Mutational analysis of a minibinder against Flavobacteriaceae DinB

The target was the damage-inducible protein DinB from Flavobacteriaceae: MMLTNTILEEFIEEMDTTIRIFEALTDEMFDFSPHKKSKTVEELANHMVLIPSWVVAILGSPILDWAQYTPPAPITNVKDLINTYKENIASAIKSFNYIVDKDLTIEWTMKNGDFTFFTVPKYVAIKKLIINHTIHHRAQMGVNLRLNDIDLPASYVSSADENLFS

The starting design was a minibinder of 88 residues: MSLEDMSPEDLLKRFDEAIERDEPVSAVMEIFEVLLRRADAGEVTHREMMDVIEKALAFLRSKKADDEDYAENYEIVNKAYGRHYFDN

Predicted complex (target, then binder):
């Protein structure tokens, strides 16, 4: 399955890259926020940890309804963040085993009771809400790390702190 | 004292009181919209605004049968949820 395998390979690569960012976090950073309007490191990390868990809802159901959703308790330390993130990734990878390319063209709806956020094909939801959304927040976390004088791992090529080519 | 004159801390307390006292939906929504403007101005934290949004959603759902403006009010709060939760 060309489409499914390509999306799954990208998902795994981006999740592995994000684990390296989580590994750079410290518990002492959790209260930091770059601005009142921004998430704290704790809020951002907990949000990011949940993103791969939504893959199961996208691939296994036509709808995710936030009115039916109970969020887990906030995670308060880096070790538990990483462990939960890895568990959510593993569950997401397993859910890809039950689909073929045609399933990814089926429409999927995100709603909150009587309010619909959007309806898109499942592959669009995986690309935007899961993969691109993770990359977006990972960049935000990279800025938080830099503002706290923590070295950044490389994401794609090299960072100021990690040279992948020497 | 008007809502616009209240401190962010007092507005947050006033919002919680309106919910606890089961005040009319219009009163709760008036306070919500002032808090939303204060959040847009950077005067309340992300966590504080998310708590307000979640409480407003639960309150509106509990009043669905009685609120003639339910769809409009629910849309206002859900747009705030989208702005503050996902990409922020």
């Amino acid at each position: 399955m060309m489409l499914t395998n390509t999306i799954l390979e990208e998902f795994i690569e981006e999740m592995d890259t994000t684990i390296r960012i989580f590994e750079a976090l410290t518990d002492e950073m959790f209260d930091f926020s770059p601005h009142k309007k921004s998430k704290t490191v704790e809020e951002l990390a907990n949000h990011m940890v949940l993103i791969p868990s939504w893959v199961v809802a996208i691939l296994g159901s036509p709808i995710l309804d936030w009115a039916q959703y109970t969020p887990p308790a906030p995670i308060t330390n880096v070790k538990d963040l990483i462990n939960t993130y890895k568990e959510n990734i593993a569950s997401a990878i397993k859910s890809f085993n039950y689909i073929v390319d045609k399933d990814l063209t089926i429409e999927w709806t995100m709603k909150n009771g009587d309010f619909t956020f959007f309806t898109v094909p499942k592959y669009v939801a995986i690309k935007k809400l899961i993969i691109n959304h993770t990359i977006h927040h990972r960049a935000q976390m990279g800025v938080n790390l830099r503002l706290n004088d923590i070295d950044l791992p490389a994401s794609y090529v090299s960072s100021a702190d990690e040279n992948l080519f020497s | 004292m008007s809502l616009e004159d209240m401190s962010p801390e007092d507005l947050l307390k006033r919002f919680d009181e309106a919910i606890e006292r089961d005040e009319p939906v219009s009163a709760v929504m008036e306070i919500f919209e002032v808090l939303l403007r204060r959040a847009d101005a950077g005067e309340v934290t992300h966590r504080e605004m998310m708590d307000v949004i979640e409480k407003a959603l639960a309150f509106l759902r509990s009043k669905k049968a009685d609120d003639e403006d339910y769809a409009e009010n629910y849309e206002i709060v859900n747009k705030a949820y989208g702005r503050h939760y996902f990409d922020n």

The site on the target comprised a lysine-rich loop (H35 to K39), a pocket of aromatic residues and histidines (including H47, W54, W66, H133 and H137), and two strands joined by a turn (M110 to F118). Binder residues 40 to 46 lay along the loop, helix 4 ran across the strands, and Y85 and F86 reached the pocket. All structures were predicted, and every binding outcome was computed from them rather than measured. Each variant was built on the best design so far, termed the template.

Per the model, binding after E43D/F86L moved sharply downward relative to the starting template. Binder D43 gained a backbone hydrogen bond to target K36. L86 kept the backbone hydrogen bonds to target H47, H133 and H137, but lost the packing of the phenyl ring against W54, W66, M110 and H133. The smaller leucine probably underfilled the pocket, although the two mutations were not separated.

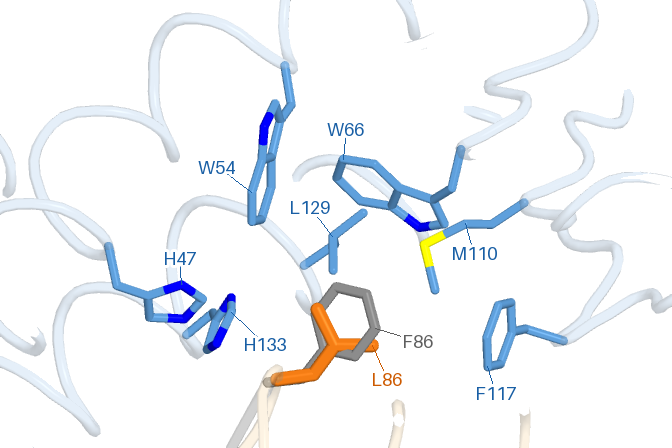
F86L is shown with the old side chain in gray, the new one in orange, and target residues including W54, W66, M110 and H133 in blue. Dashes in these pictures mark polar contacts in a single prediction; the text counts only contacts that most of the models share.

After D40I, the binder showed a predicted loss in affinity relative to the template. Position 40, in helix 2, retained its backbone hydrogen bond to target K37. Farther away, binder Y74 lost a hydrogen bond to target N112, and binder F86 lost one to target H47 while gaining contact with L129. A branched hydrophobic residue may suit the lysine-rich surroundings less well than aspartate, but the local contacts offered no explanation.

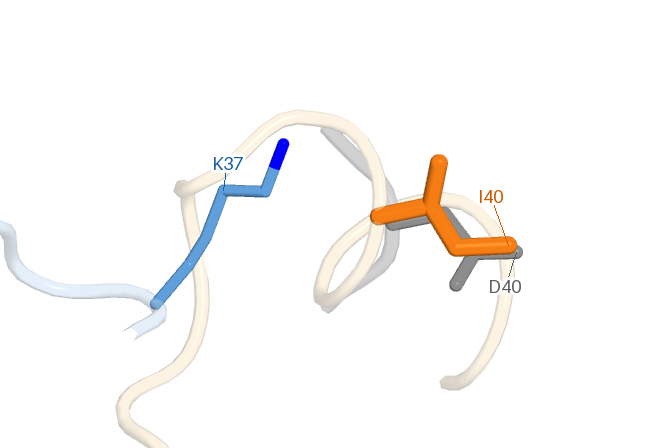
D40I is shown beside target K37.

The E75M mutation was predicted to leave affinity for the target about unchanged, and it was not retained. Methionine at this helix 4 position rested against target F115, as glutamate had, suggesting that the contact did not require a charge. Binder Y74 lost a hydrogen bond to target N112, and binder Y85 lost its hydrogen bond to target H47 and its contact with W54, without evident net cost.

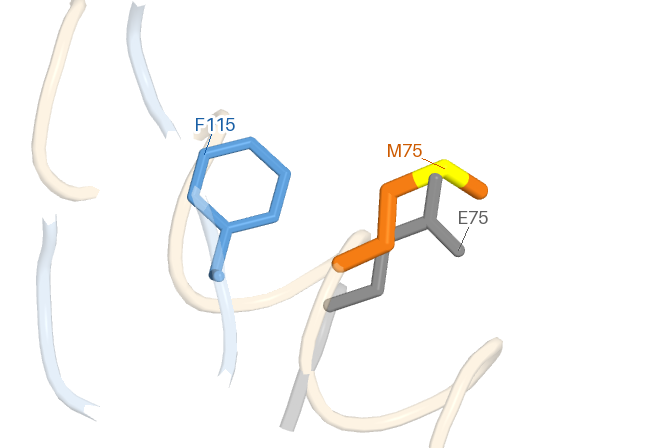
E75M is shown beside target F115.

For the R47V/Y85F variant, predicted affinity fell far below that of the template. Binder R47, in helix 3, had lain against target E43 and formed a backbone hydrogen bond with it, while binder Y85 had engaged target K39, H47 and W54. The mutations removed a positive charge and a hydroxyl group, respectively. The variant could not be placed reliably on the target, so its contacts could not show which removal mattered.

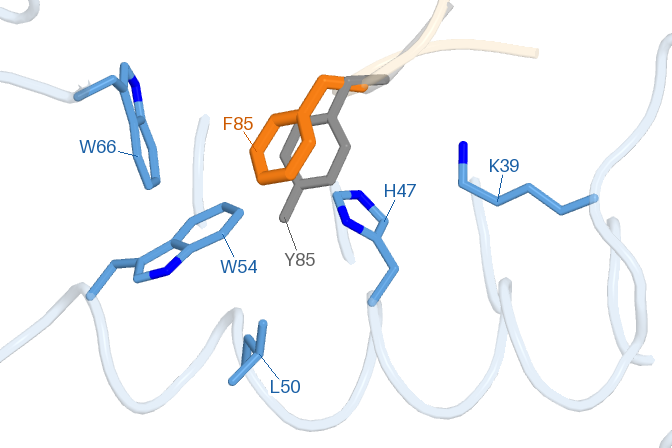
Y85F is shown with target K39, H47, L50, W54 and W66.

Against the template, the F86W variant lost heavily on predicted affinity. The indole preserved the packing of phenylalanine and added contacts with target H47 and L129, but the backbone hydrogen bond to H47 disappeared. In helix 4, binder E75 and Y81 also lost their contacts with target F115 and F117. The larger ring may therefore have fitted the pocket only by disturbing the seating of the adjoining helix.

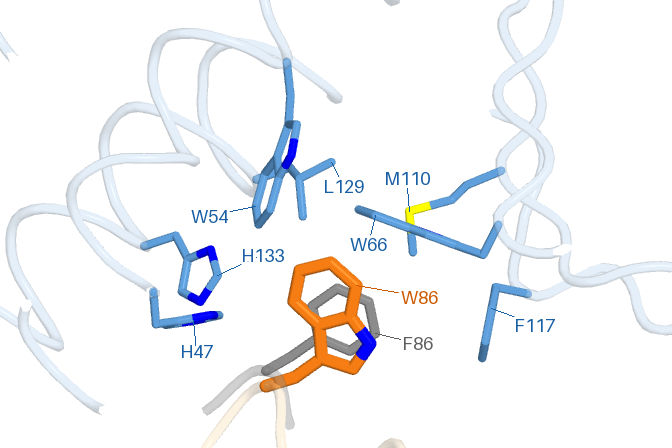
F86W is shown among target residues including H47, W54, W66, L129 and H133.

Modelled binding moved upward after A39S, and this variant became the template. Alanine and serine at this helix 2 position both merely grazed target K37. The only new contact was a distant one, between binder F86 and target F117. Serine adds a small polar group near a charged loop, but the contacts did not clearly account for the gain.

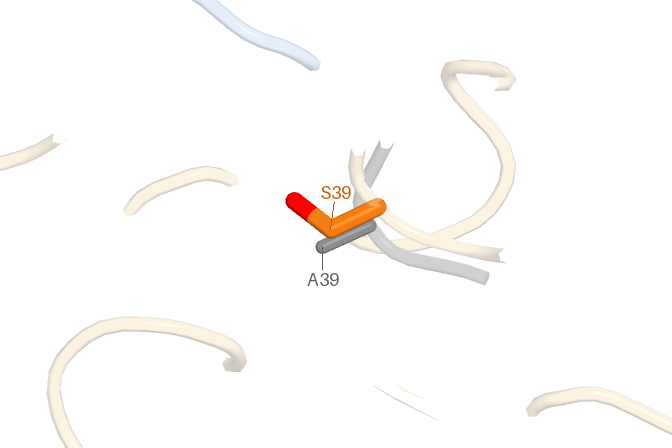
A39S is shown with no target residue near enough to be drawn.

After Y81F/G82Y, the binder showed a predicted gain in affinity over the template, and both helix 4 mutations were carried forward. F81 maintained the contact with target F117 without a hydroxyl group. Whereas G82 had scarcely reached F117, Y82 lay against target M110, F117 and F118. Binder N78, Y85 and F86 gained contacts with target F117, W66 and L129, respectively, and F86 left F117. Covering the hydrophobic strands with a new ring plausibly helped, as might replacing a flexible glycine within a helix, but neither mutation was tested alone.

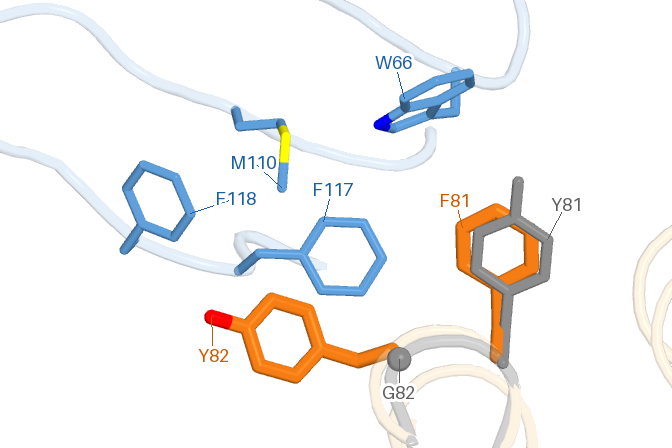
Y81F/G82Y is shown with target W66, M110, F117 and F118.

The T45L/H46Y/N78A/H84Y mutations together boosted predicted affinity for the target and entered the template. Loop residue L45 lay against target K36, as threonine had. Y46, in helix 3, preserved the main-chain hydrogen bond with K36 and extended its packing from target S38 and K39 to E43, while binder R47 lost its packing and salt bridge with that glutamate. A78 gave up a hydrogen bond to target N112 and contacts with N112 and F117, retaining only F115, and Y84 remained at the margin of target K39. Binder Y74 and K79 gained contacts with target G113 and F115, respectively. Broader coverage of the loop or a closer fit of helix 4 could explain the result, but no single mutation could be credited.

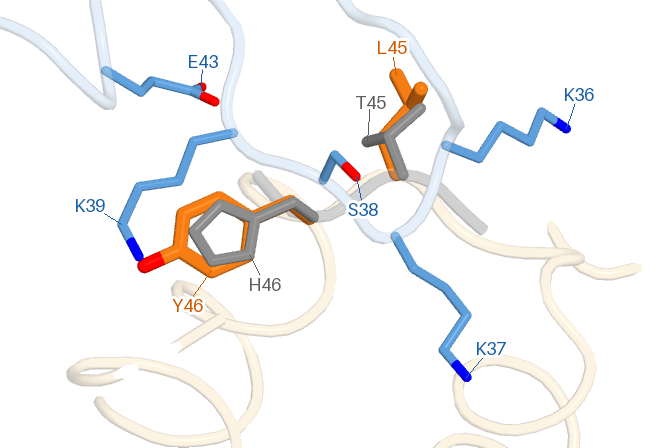
T45L/H46Y is shown with target K36, K37, S38, K39 and E43.

For the V44I/R61V variant, computed affinity fell relative to the template. Loop residue 44 stayed peripheral to target K36 and K37. Binder R61, in helix 3, had only brushed target A67 and N112, and valine made no consistent contact. The clearer change was at binder Y74, which lost its hydrogen bond to the backbone of target N112 and its packing against D114, suggesting an indirect effect of one or both mutations.

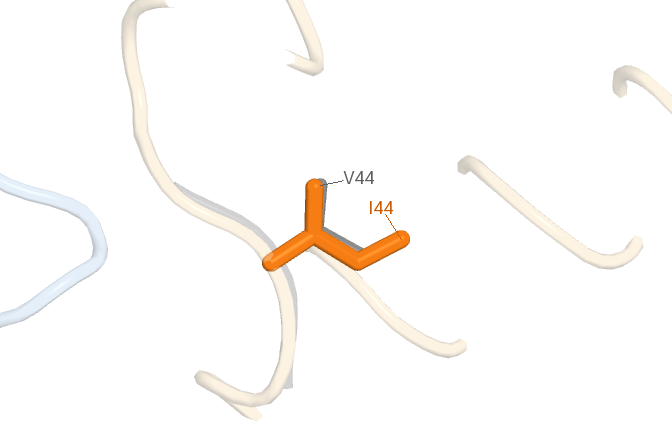
V44I is shown with no target residue within drawing range.

Against the template, the D40E/L45E/Y74N/F86L variant lost by a wide margin on predicted affinity. E40 and E45 preserved the contacts with target K37 and K36. N74 still bonded to the backbone of target N112, but lacked the ring that had covered N112 through F115. L86 kept its backbone bonds and its packing against target W54 and H133, yet no longer reached W66, M110 or L129. Binder Y70 also lost its hydrogen bond to target D114. Removal of the two aromatic rings was the likeliest cause, consistent with the earlier variant containing F86L.

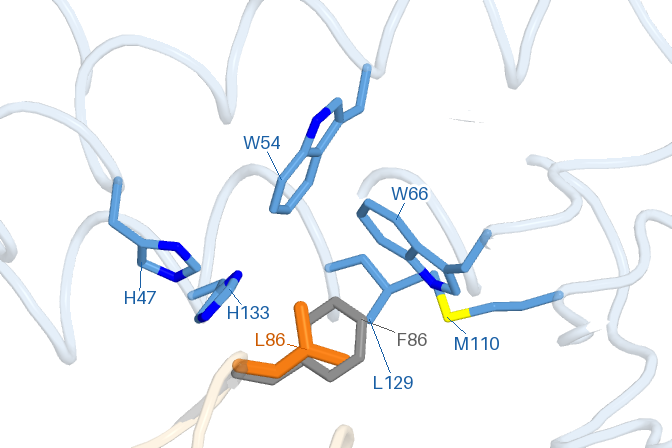
F86L is shown with target H47, W54, W66, M110, L129 and H133.

Per the model, binding after L45M moved neither up nor down appreciably, and leucine was kept. Methionine made only glancing contact with target K36, while binder R47 recovered its salt bridge and packing with target E43. These changes may have offset each other, or both may have mattered little.

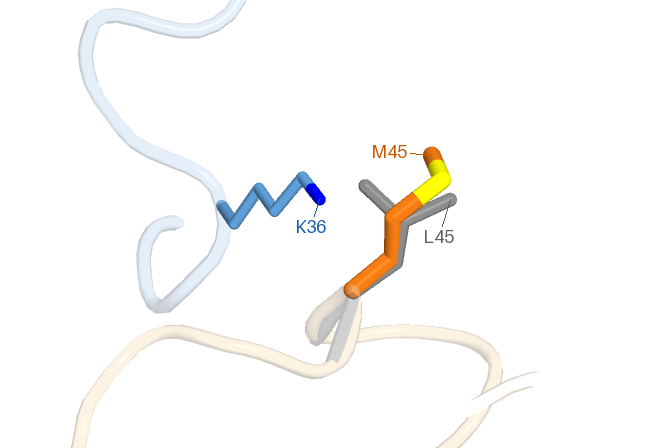
L45M is shown beside target K36.

After Y82K/Y85W, the binder showed approximate parity with the template in predicted affinity, and neither mutation was adopted. K82 retained contact with target F117 but not M110 or F118. W85 kept the backbone hydrogen bond to target K39 and the contacts with H47 and W66, exchanging W54 for L50. Binder F86 likewise lost target W54, and gained F117. Either both substitutions were tolerated or one compensated for the other.

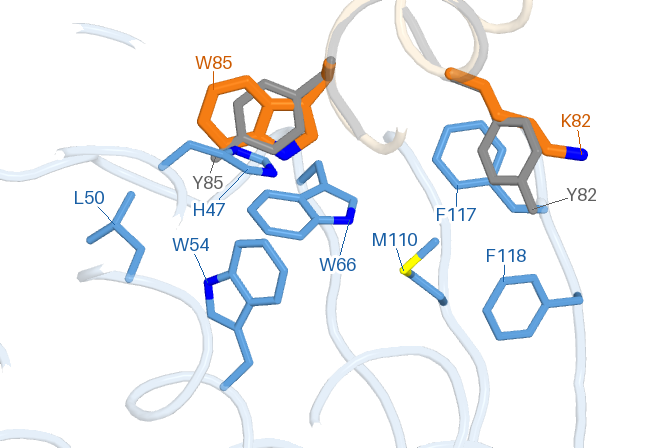
Y82K/Y85W is shown with target residues including H47, L50, W66, M110 and F117.

The Y85F mutation alone left predicted affinity essentially intact, and the template was unchanged. Phenylalanine reproduced the backbone hydrogen bond to target K39 and the packing against H47, W54 and W66, so the hydroxyl appeared dispensable. This pointed to R47V as the likelier source of the large loss in R47V/Y85F, although that variant had a different template.

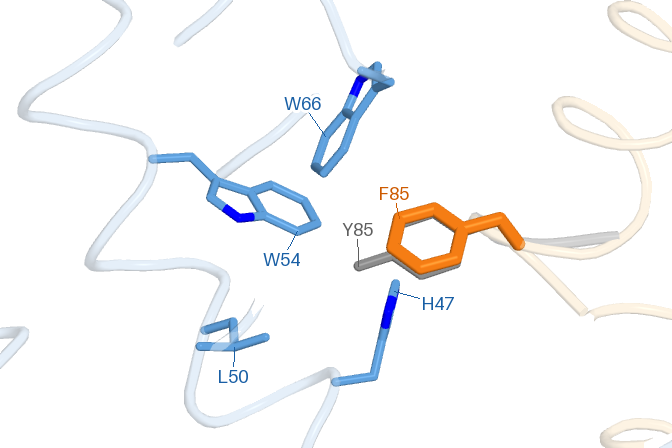
Y85F is shown with target H47, L50, W54 and W66.

For the S39A variant, modelled affinity stayed about level with the template, and serine remained in place. Both residues made only marginal contact with target K37. Because the reversal did not undo the earlier gain, any benefit of serine may have depended on the surrounding sequence.

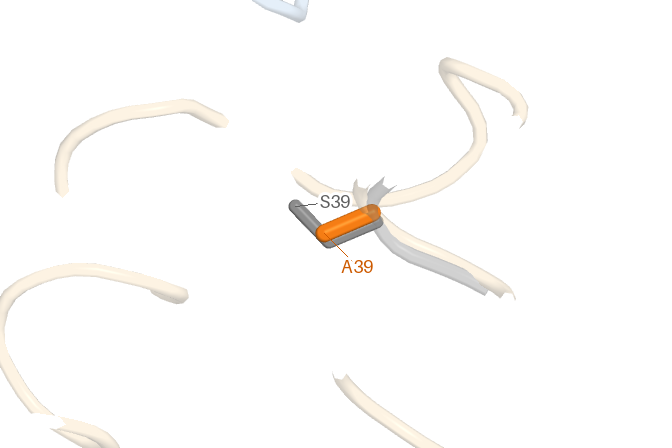
S39A is shown with no target residue close enough to appear.

Against the template, the G42Q/L57E/K79A/F81N variant lost substantially on predicted affinity. Loop residue Q42 added a hydrogen bond and packing with target H35, E57 in helix 3 bonded to target N112, and A79 still met target F115. N81, however, lost the contacts of phenylalanine with target W66 and F117. Binder Y82 also lost target F118, and binder Y74 lost target F115 and its bond to the N112 backbone. The new polar contacts apparently could not make up for the weakened aromatic packing, though the individual effects were unresolved.

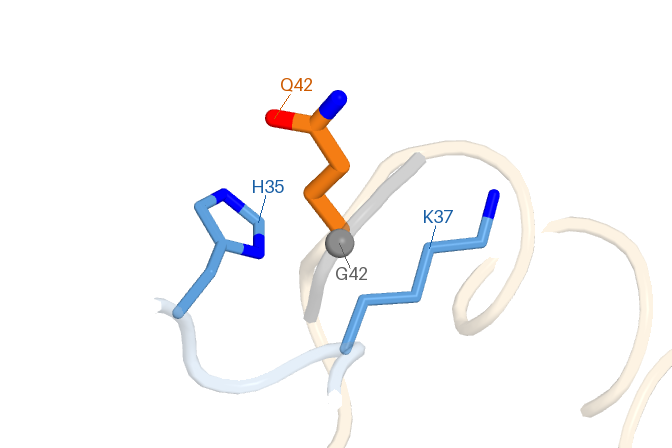
G42Q is shown with target H35 and K37.

Computed binding after D40V/Y70F moved downward relative to the template. V40 preserved the backbone hydrogen bond to target K37. F70, in helix 4, still lay against target D114 but had no hydroxyl to donate a hydrogen bond to it. Binder Y74 lost both its contact with D114 and its bond to the backbone of target N112. The missing hydroxyl may have contributed, but so may D40V, given the result for the similar D40I.

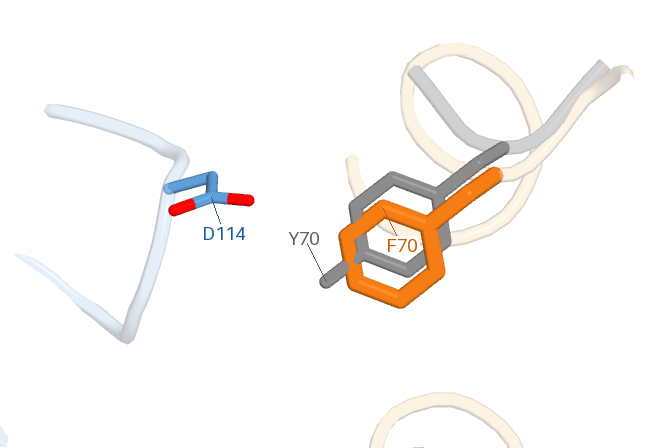
Y70F is shown beside target D114.

The best design carried A39S/T45L/H46Y/N78A/Y81F/G82Y/H84Y and was predicted to bind far better than the starting design: MSLEDMSPEDLLKRFDEAIERDEPVSAVMEIFEVLLRRSDAGEVLYREMMDVIEKALAFLRSKKADDEDYAENYEIVAKAFYRYYFDN

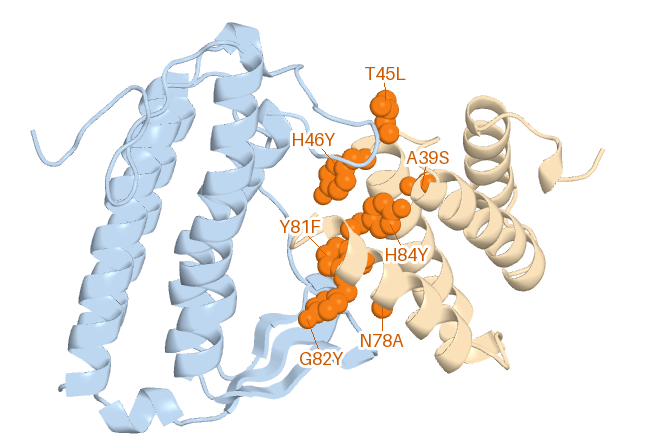
The final complex is shown with the target in pale blue, the binder in pale orange, and side chains differing from the start as orange spheres.

Overall, the predictions favored a binder that presented aromatic side chains along helix 4 and just beyond it. At binder position 86 they favored phenylalanine, seated among target W54, W66, M110, L129 and H133. Position 85 was more permissive, accepting tyrosine, phenylalanine or, alongside Y82K, tryptophan. The target strands were well served by binder F81 and Y82, and the turn between them by Y70 and Y74, which combined ring packing with hydrogen bonds to target D114 and N112. Along the lysine-rich target loop, the favored binder had aspartate at 40, leucine or methionine at 45, and tyrosine at 46, with several hydrogen bonds made through backbone atoms.

The predictions disfavored tryptophan at binder position 86 and branched hydrophobic residues at 40. With less certainty, because these mutations occurred only in combinations, they also disfavored leucine at 86, small polar residues at 74 or 81, removal of the Y70 hydroxyl, and valine in place of R47 or R61.